Client: The target is the plasmid replication, integration and excision activator from Actinomycetes. Its site combines hydrophobic strand and loop residues with several aspartates.

Target sequence: MAIKGAIPVRFEDVFPHGAYAVNVTPVLDFERSKGGAQVQARDRVTNDPVWAVEVYDADSEVRHQDRSVKVKIAAAQQPVLPDAMPGLPFRPIEFERMTVRPYVTDKGRLAYSYSARGVKTPGGKPAPAAASAKGQG

Starting minibinder sequence: SDERLLEEFLAELREILEAQGGSGAAQRLERIFSRALQRALAEGYYEEMREAIAYIRELLDEVR

Folding the sequences together gives this model.
Amino acid sequence: MAIKGAIPVRFEDVFPHGAYAVNVTPVLDFERSKGGAQVQARDRVTNDPVWAVEVYDADSEVRHQDRSVKVKIAAAQQPVLPDAMPGLPFRPIEFERMTVRPYVTDKGRLAYSYSARGVKTPGGKPAPAAASAKGQG
Amino acid sequence: SDERLLEEFLAELREILEAQGGSGAAQRLERIFSRALQRALAEGYYEEMREAIAYIRELLDEVR
Repeated sequence: MAIKGAIPVRFEDVFPHGAYAVNVTPVLDFERSKGGAQVQARDRVTNDPVWAVEVYDADSEVRHQDRSVKVKIAAAQQPVLPDAMPGLPFRPIEFERMTVRPYVTDKGRLAYSYSARGVKTPGGKPAPAAASAKGQG
Repeated sequence: SDERLLEEFLAELREILEAQGGSGAAQRLERIFSRALQRALAEGYYEEMREAIAYIRELLDEVR
């Protein structure tokens, strides 16, 4: 049974210009973390720990306040962020099997929660096995 | 028809997002829902599309 209200989406539809990873933090179980203990939330279906991957939308037309996005991932181990680009602090990232779930906040505003099943390094396009038209040496 | 249902819903969604102060985030969300629901329609997931639309409409009634 799918999570009610979670809609499958494609990464390229959410981030048509790509995204850069900023940080990964555990999502804390608020109730069990009272009293100073840090208890990580767990996915109700898999019982995996839940992580938040913070990314910046690479679309320069998105307002600064709207560029920071968190994507939740349930995984046994902390997701490993892709390497930074050579000479730059930017870590291009993609997500696998994304969903978006709309909801209404306590203040009566429409909001959205993103989730994914995993992360991956944006492939440079796989070099196709195709060589030049003249064949291969 | 399911195509008309989707078109009507997307117009409704756009109105509400514009009322919340149109921004790049609102445009992104409209794009995301439009593409995701149109894909569900094209792939024959009609009941799933209708359920998603009904769910989101309930949320939209809360913000109006």

How do they meet?

Consultant: The binder's helix 2 lies against target residues including Val9, Asp13 and Tyr112, while helix 3 covers Pro102 to Val104. All structures here are model-generated, and binding effects are predicted by scoring them, not measured.

Client: What happens with binder Ile32 to Ala, in helix 2?

Consultant: It ranks far better than the start and becomes the current lead. Isoleucine touches the target's Val9, Val14 and Tyr114, whereas alanine sits against Val9 and Asp13. Binder Gln20 gains a hydrogen bond to the target backbone, while Tyr55 loses one. A smaller side chain may let the helix settle more comfortably.

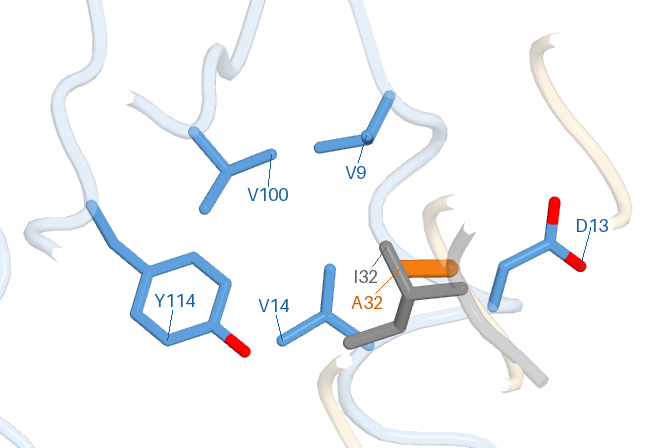
Binder Ile32 to Ala near target Val9, Asp13 and Val14, with the old side chain gray, the new one orange and target residues blue. Here and below, any dashes link polar atoms that lie close in one sampled model; a bond that most other predictions lack is treated as absent in the text.

Client: And binder Ala36 to Ile, one turn along?

Consultant: This candidate is far less likely to bind, by the model. Alanine only grazes the target's Ile7, Pro8 and Val9. With isoleucine the binder cannot be placed reliably, so a poor fit of the branched side chain is only an inference.

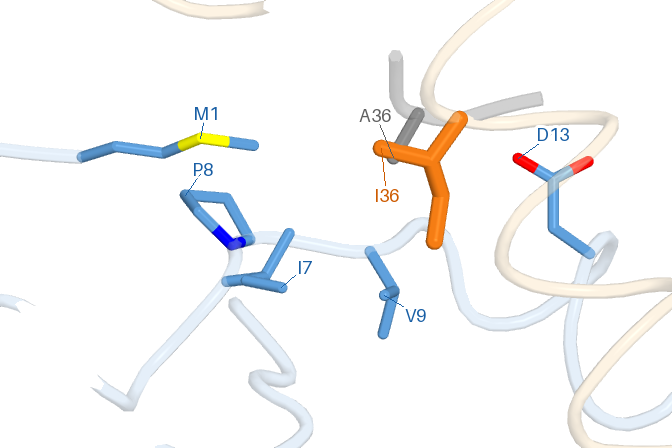
Binder Ala36 to Ile, with target Ile7, Pro8 and Val9.

Client: What about binder Arg28 to Trp, also in helix 2?

Consultant: It is far inferior by the score. Arginine forms a salt bridge with the target's Asp57, hydrogen-bonds to the Asp66 backbone and rests against Val14, Val69 and Tyr114. Tryptophan yields no dependable arrangement, plausibly because a neutral ring cannot reproduce that polar anchoring.

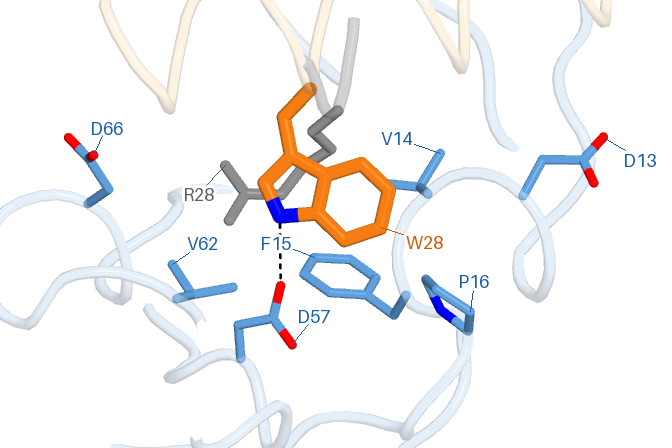
Binder Arg28 to Trp, with target Val14, Asp57 and Asp66.

Client: How does binder Ala32 to Leu fare?

Consultant: It ranks worse, so alanine stays. Leucine keeps the target's Val9 and Asp13 and adds Val14, Val100 and Tyr114, but binder Gly24 and Arg31 lose hydrogen bonds to the target. Extra hydrophobic contact seems to come at the neighbors' expense.

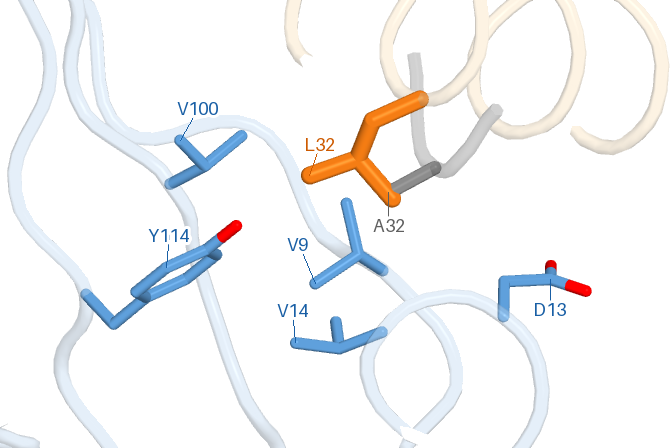
Binder Ala32 to Leu, with target Val9, Val14, Val100 and Tyr114.

Client: In binder helix 3, what does Glu48 to Asp do?

Consultant: The replacement is expected to reduce affinity. Neither residue holds a stable contact with the target, and the mixed shifts elsewhere offer no clear explanation. Aspartate's lower helix propensity may contribute.

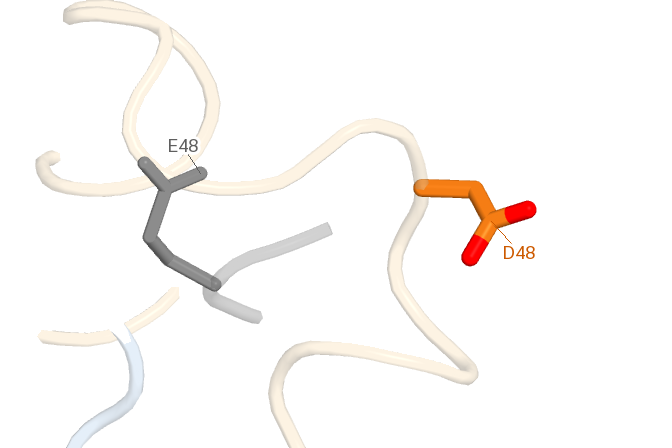
Binder Glu48 to Asp, with the old binder laid onto the new pose and no target residue close enough to draw.

Client: And binder Arg39 to Tyr, in helix 2?

Consultant: That ranks far worse than the current lead. Arginine lies against the target's Arg10, despite their like charges, and forms a salt bridge with Asp13. Tyrosine makes no lasting contact, suggesting that the bridge and packing outweigh the repulsion.

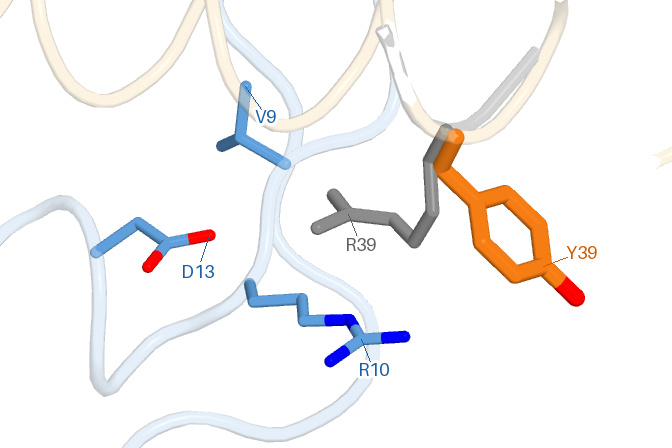
Binder Arg39 to Tyr, with target Val9, Arg10 and Asp13.

Client: What comes of binder Arg28 to Val?

Consultant: By the model, binding becomes far less likely. Valine retains only the target's Val14, giving up the Asp57 salt bridge and the Asp66 backbone hydrogen bond. Together with tryptophan, it suggests that this position needs arginine's reach and charge.

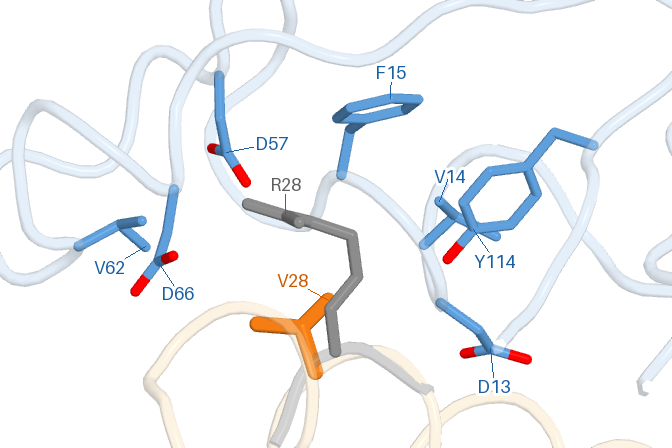
Binder Arg28 to Val, with target Val14, Asp57 and Asp66.

Client: How about binder Ala25 to Asp, early in helix 2?

Consultant: The rank is about the same, and alanine is kept. A backbone hydrogen bond to the target's Tyr112 gives way to packing against that residue, while the new negative charge sits near Asp66. These effects may offset one another.

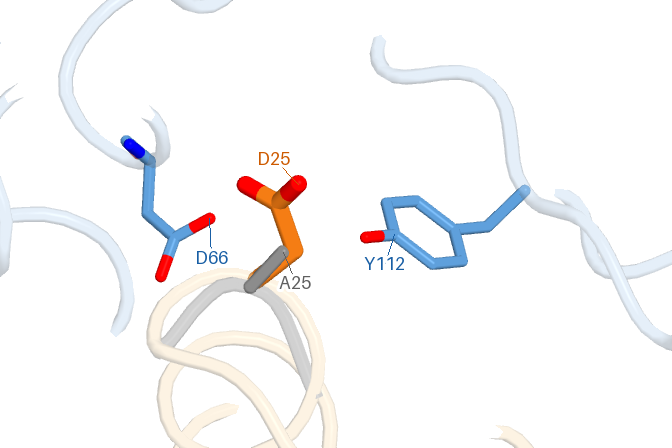
Binder Ala25 to Asp, with target Asp66 and Tyr112.

Client: And binder Leu29 to Phe, in the same helix?

Consultant: This is expected to enhance affinity, and it joins Ala32 in the current lead. Phenylalanine keeps leucine's contacts with the target's Val100 and Tyr112 and also reaches Pro102. Binder Tyr55 gains packing and a hydrogen bond there, though Gln20 loses its hold on target Arg109 and Leu110. The broad ring probably covers this hydrophobic strand surface more fully.

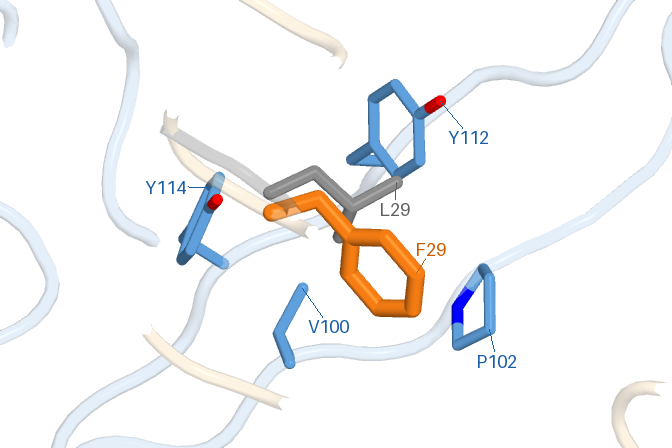
Binder Leu29 to Phe, with target Val100, Pro102 and Tyr112.

Client: What does binder Ala32 to Thr give?

Consultant: An inferior candidate by the score. Both residues touch the target's Val9, Asp13 and Val14, but binder Arg28 loses contact with target Val69. Even modest extra bulk may disturb how the helix sits.

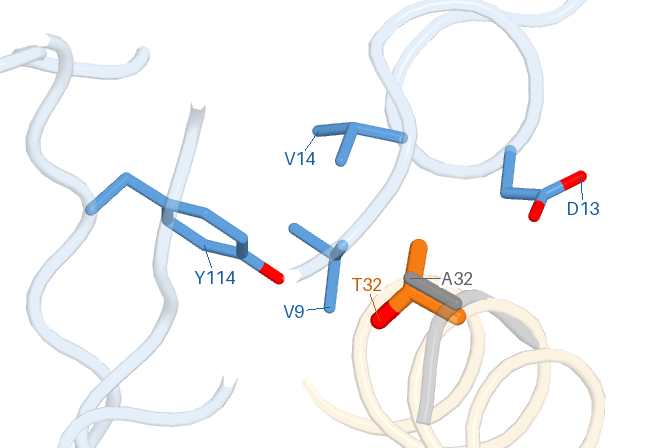
Binder Ala32 to Thr, with target Val9, Asp13 and Val14.

Client: Next door, what about binder Phe33 to Ile?

Consultant: It ranks better and is carried into the current lead. Either side chain touches the target's Ile7, while binder Ile56 switches from target Pro102 to Ile7. Repacking around that loop residue may help, although the contacts do not settle the reason.

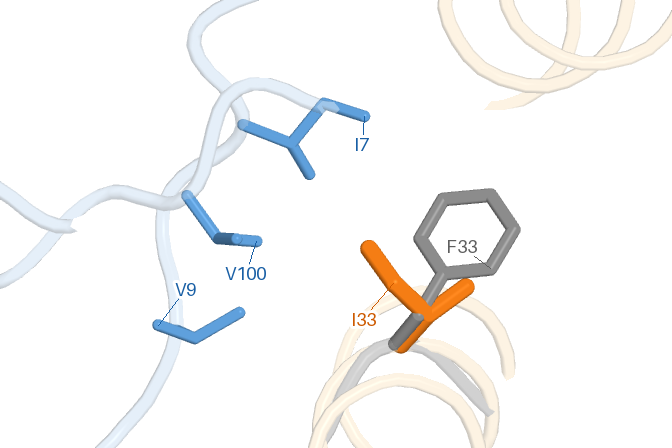
Binder Phe33 to Ile, with target Ile7, Val9 and Val100.

Client: How does binder Ala36 to Met compare?

Consultant: It is about level by the score, so alanine remains. Contact moves from the target's Val9 to Ile7, which binder Ala52 stops touching. Flexible methionine is tolerated where isoleucine is not, so shape may matter more than size, though the two replacements are made in different leads.

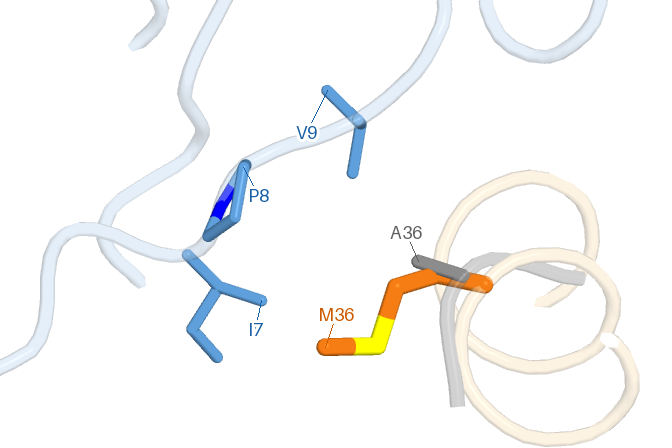
Binder Ala36 to Met, with target Ile7, Pro8 and Val9.

Client: And binder Glu62 to Arg, near the end of helix 3?

Consultant: Expected affinity hardly changes, and glutamate stays. Both lean on the target's Val104 without forming a salt bridge to the target, which may be why reversing the charge matters little.

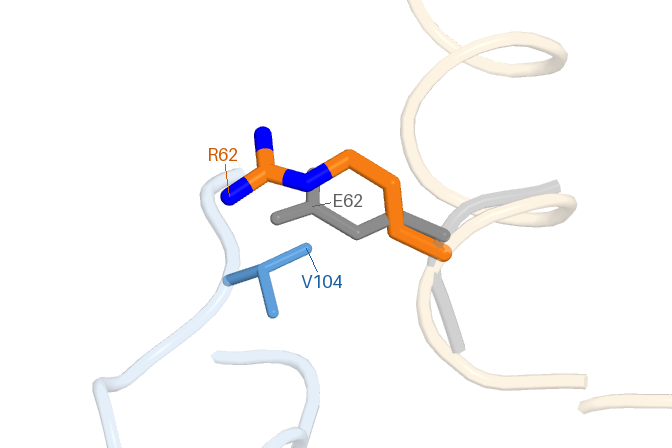
Binder Glu62 to Arg, with target Val104.

Client: What does binder Ala32 to Ile do in the current lead?

Consultant: The model makes it less likely to bind. Isoleucine trades the target's Asp13 for Tyr114, while binder Arg28 loses contact with target Val14 and Tyr114. Again, a larger residue appears to interfere with its neighbor.

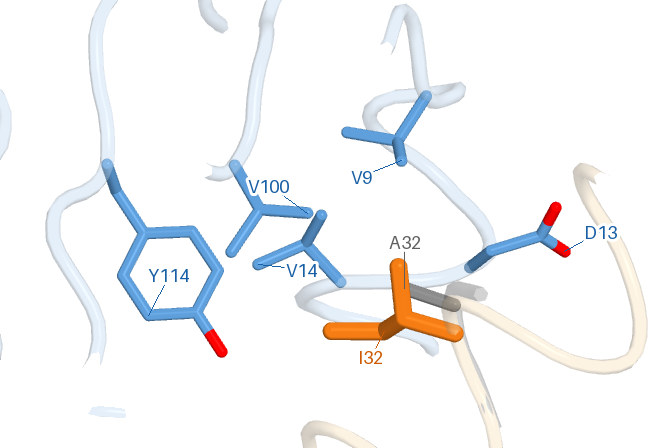
Binder Ala32 to Ile, with target Val9, Asp13, Val14 and Tyr114.

Client: What about binder Glu51 to Ile, in helix 3?

Consultant: This candidate ranks about the same and is not kept. Neither side chain engages the target consistently, so the added hydrophobic surface apparently finds no partner.

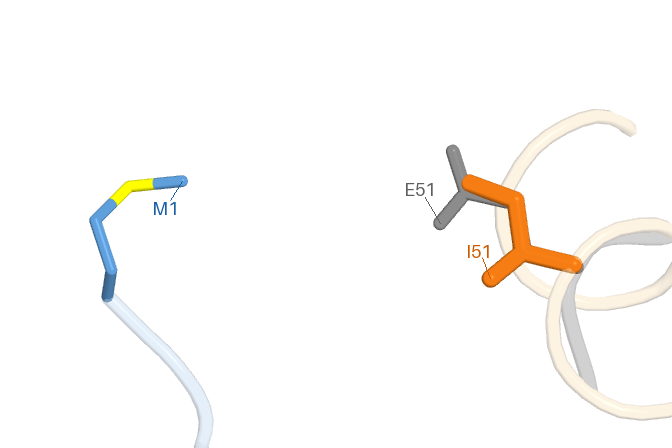
Binder Glu51 to Ile, with target Met1.

Client: And binder Arg35 to Leu, in helix 2?

Consultant: It is about as likely to bind, by the model, and the current lead stands. Leucine still rests against the target's Asp13 but loses the salt bridge. That bridge seems dispensable, perhaps because binder Arg39 also pairs with Asp13.

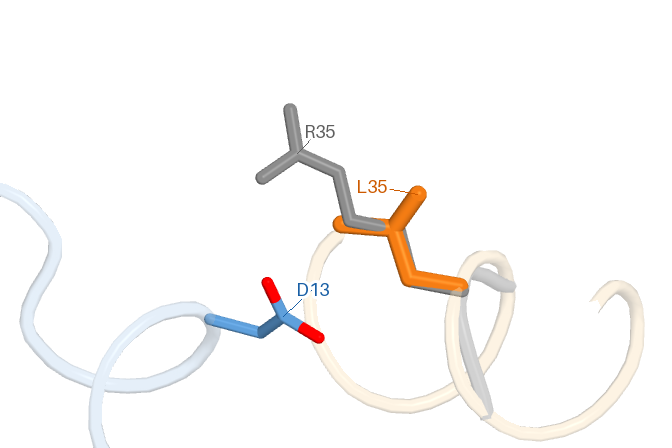
Binder Arg35 to Leu, with target Asp13.

Client: Which candidate is best overall?

Consultant: The one combining Ile32 to Ala, Leu29 to Phe and Phe33 to Ile. It ranks far better than the start, and its interface is predicted with confidence.

Its sequence: SDERLLEEFLAELREILEAQGGSGAAQRFERAISRALQRALAEGYYEEMREAIAYIRELLDEVR

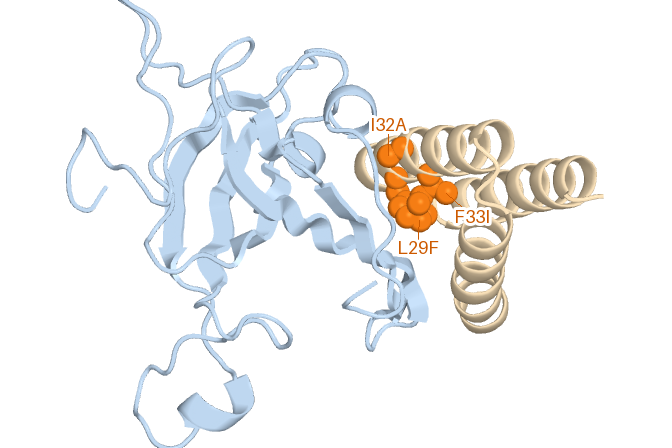
The whole final complex, with the target pale blue, the binder pale orange and side chains that differ from the start as orange spheres.

Client: So what does this target want from a binder?

Consultant: The predictions favor a helix 2 anchored by two arginines: binder Arg28 pairing with target Asp57 and the Asp66 backbone, and binder Arg39 with target Asp13. Between them, they favor aromatic Phe29 over the target's Val100, Pro102 and Tyr112, tiny Ala32 against its Val9, Asp13 and Val14, and aliphatic Ile33 beside its Ile7. Binder Tyr55, Leu59 and Val63 add hydrophobic cover along target Pro102 to Val104, although no replacement tests them.

Binder positions 25, 35, 51 and 62 tolerate the replacements tried. The predictions argue against giving up either anchoring arginine, enlarging Ala32, or placing isoleucine at 36 or aspartate at 48.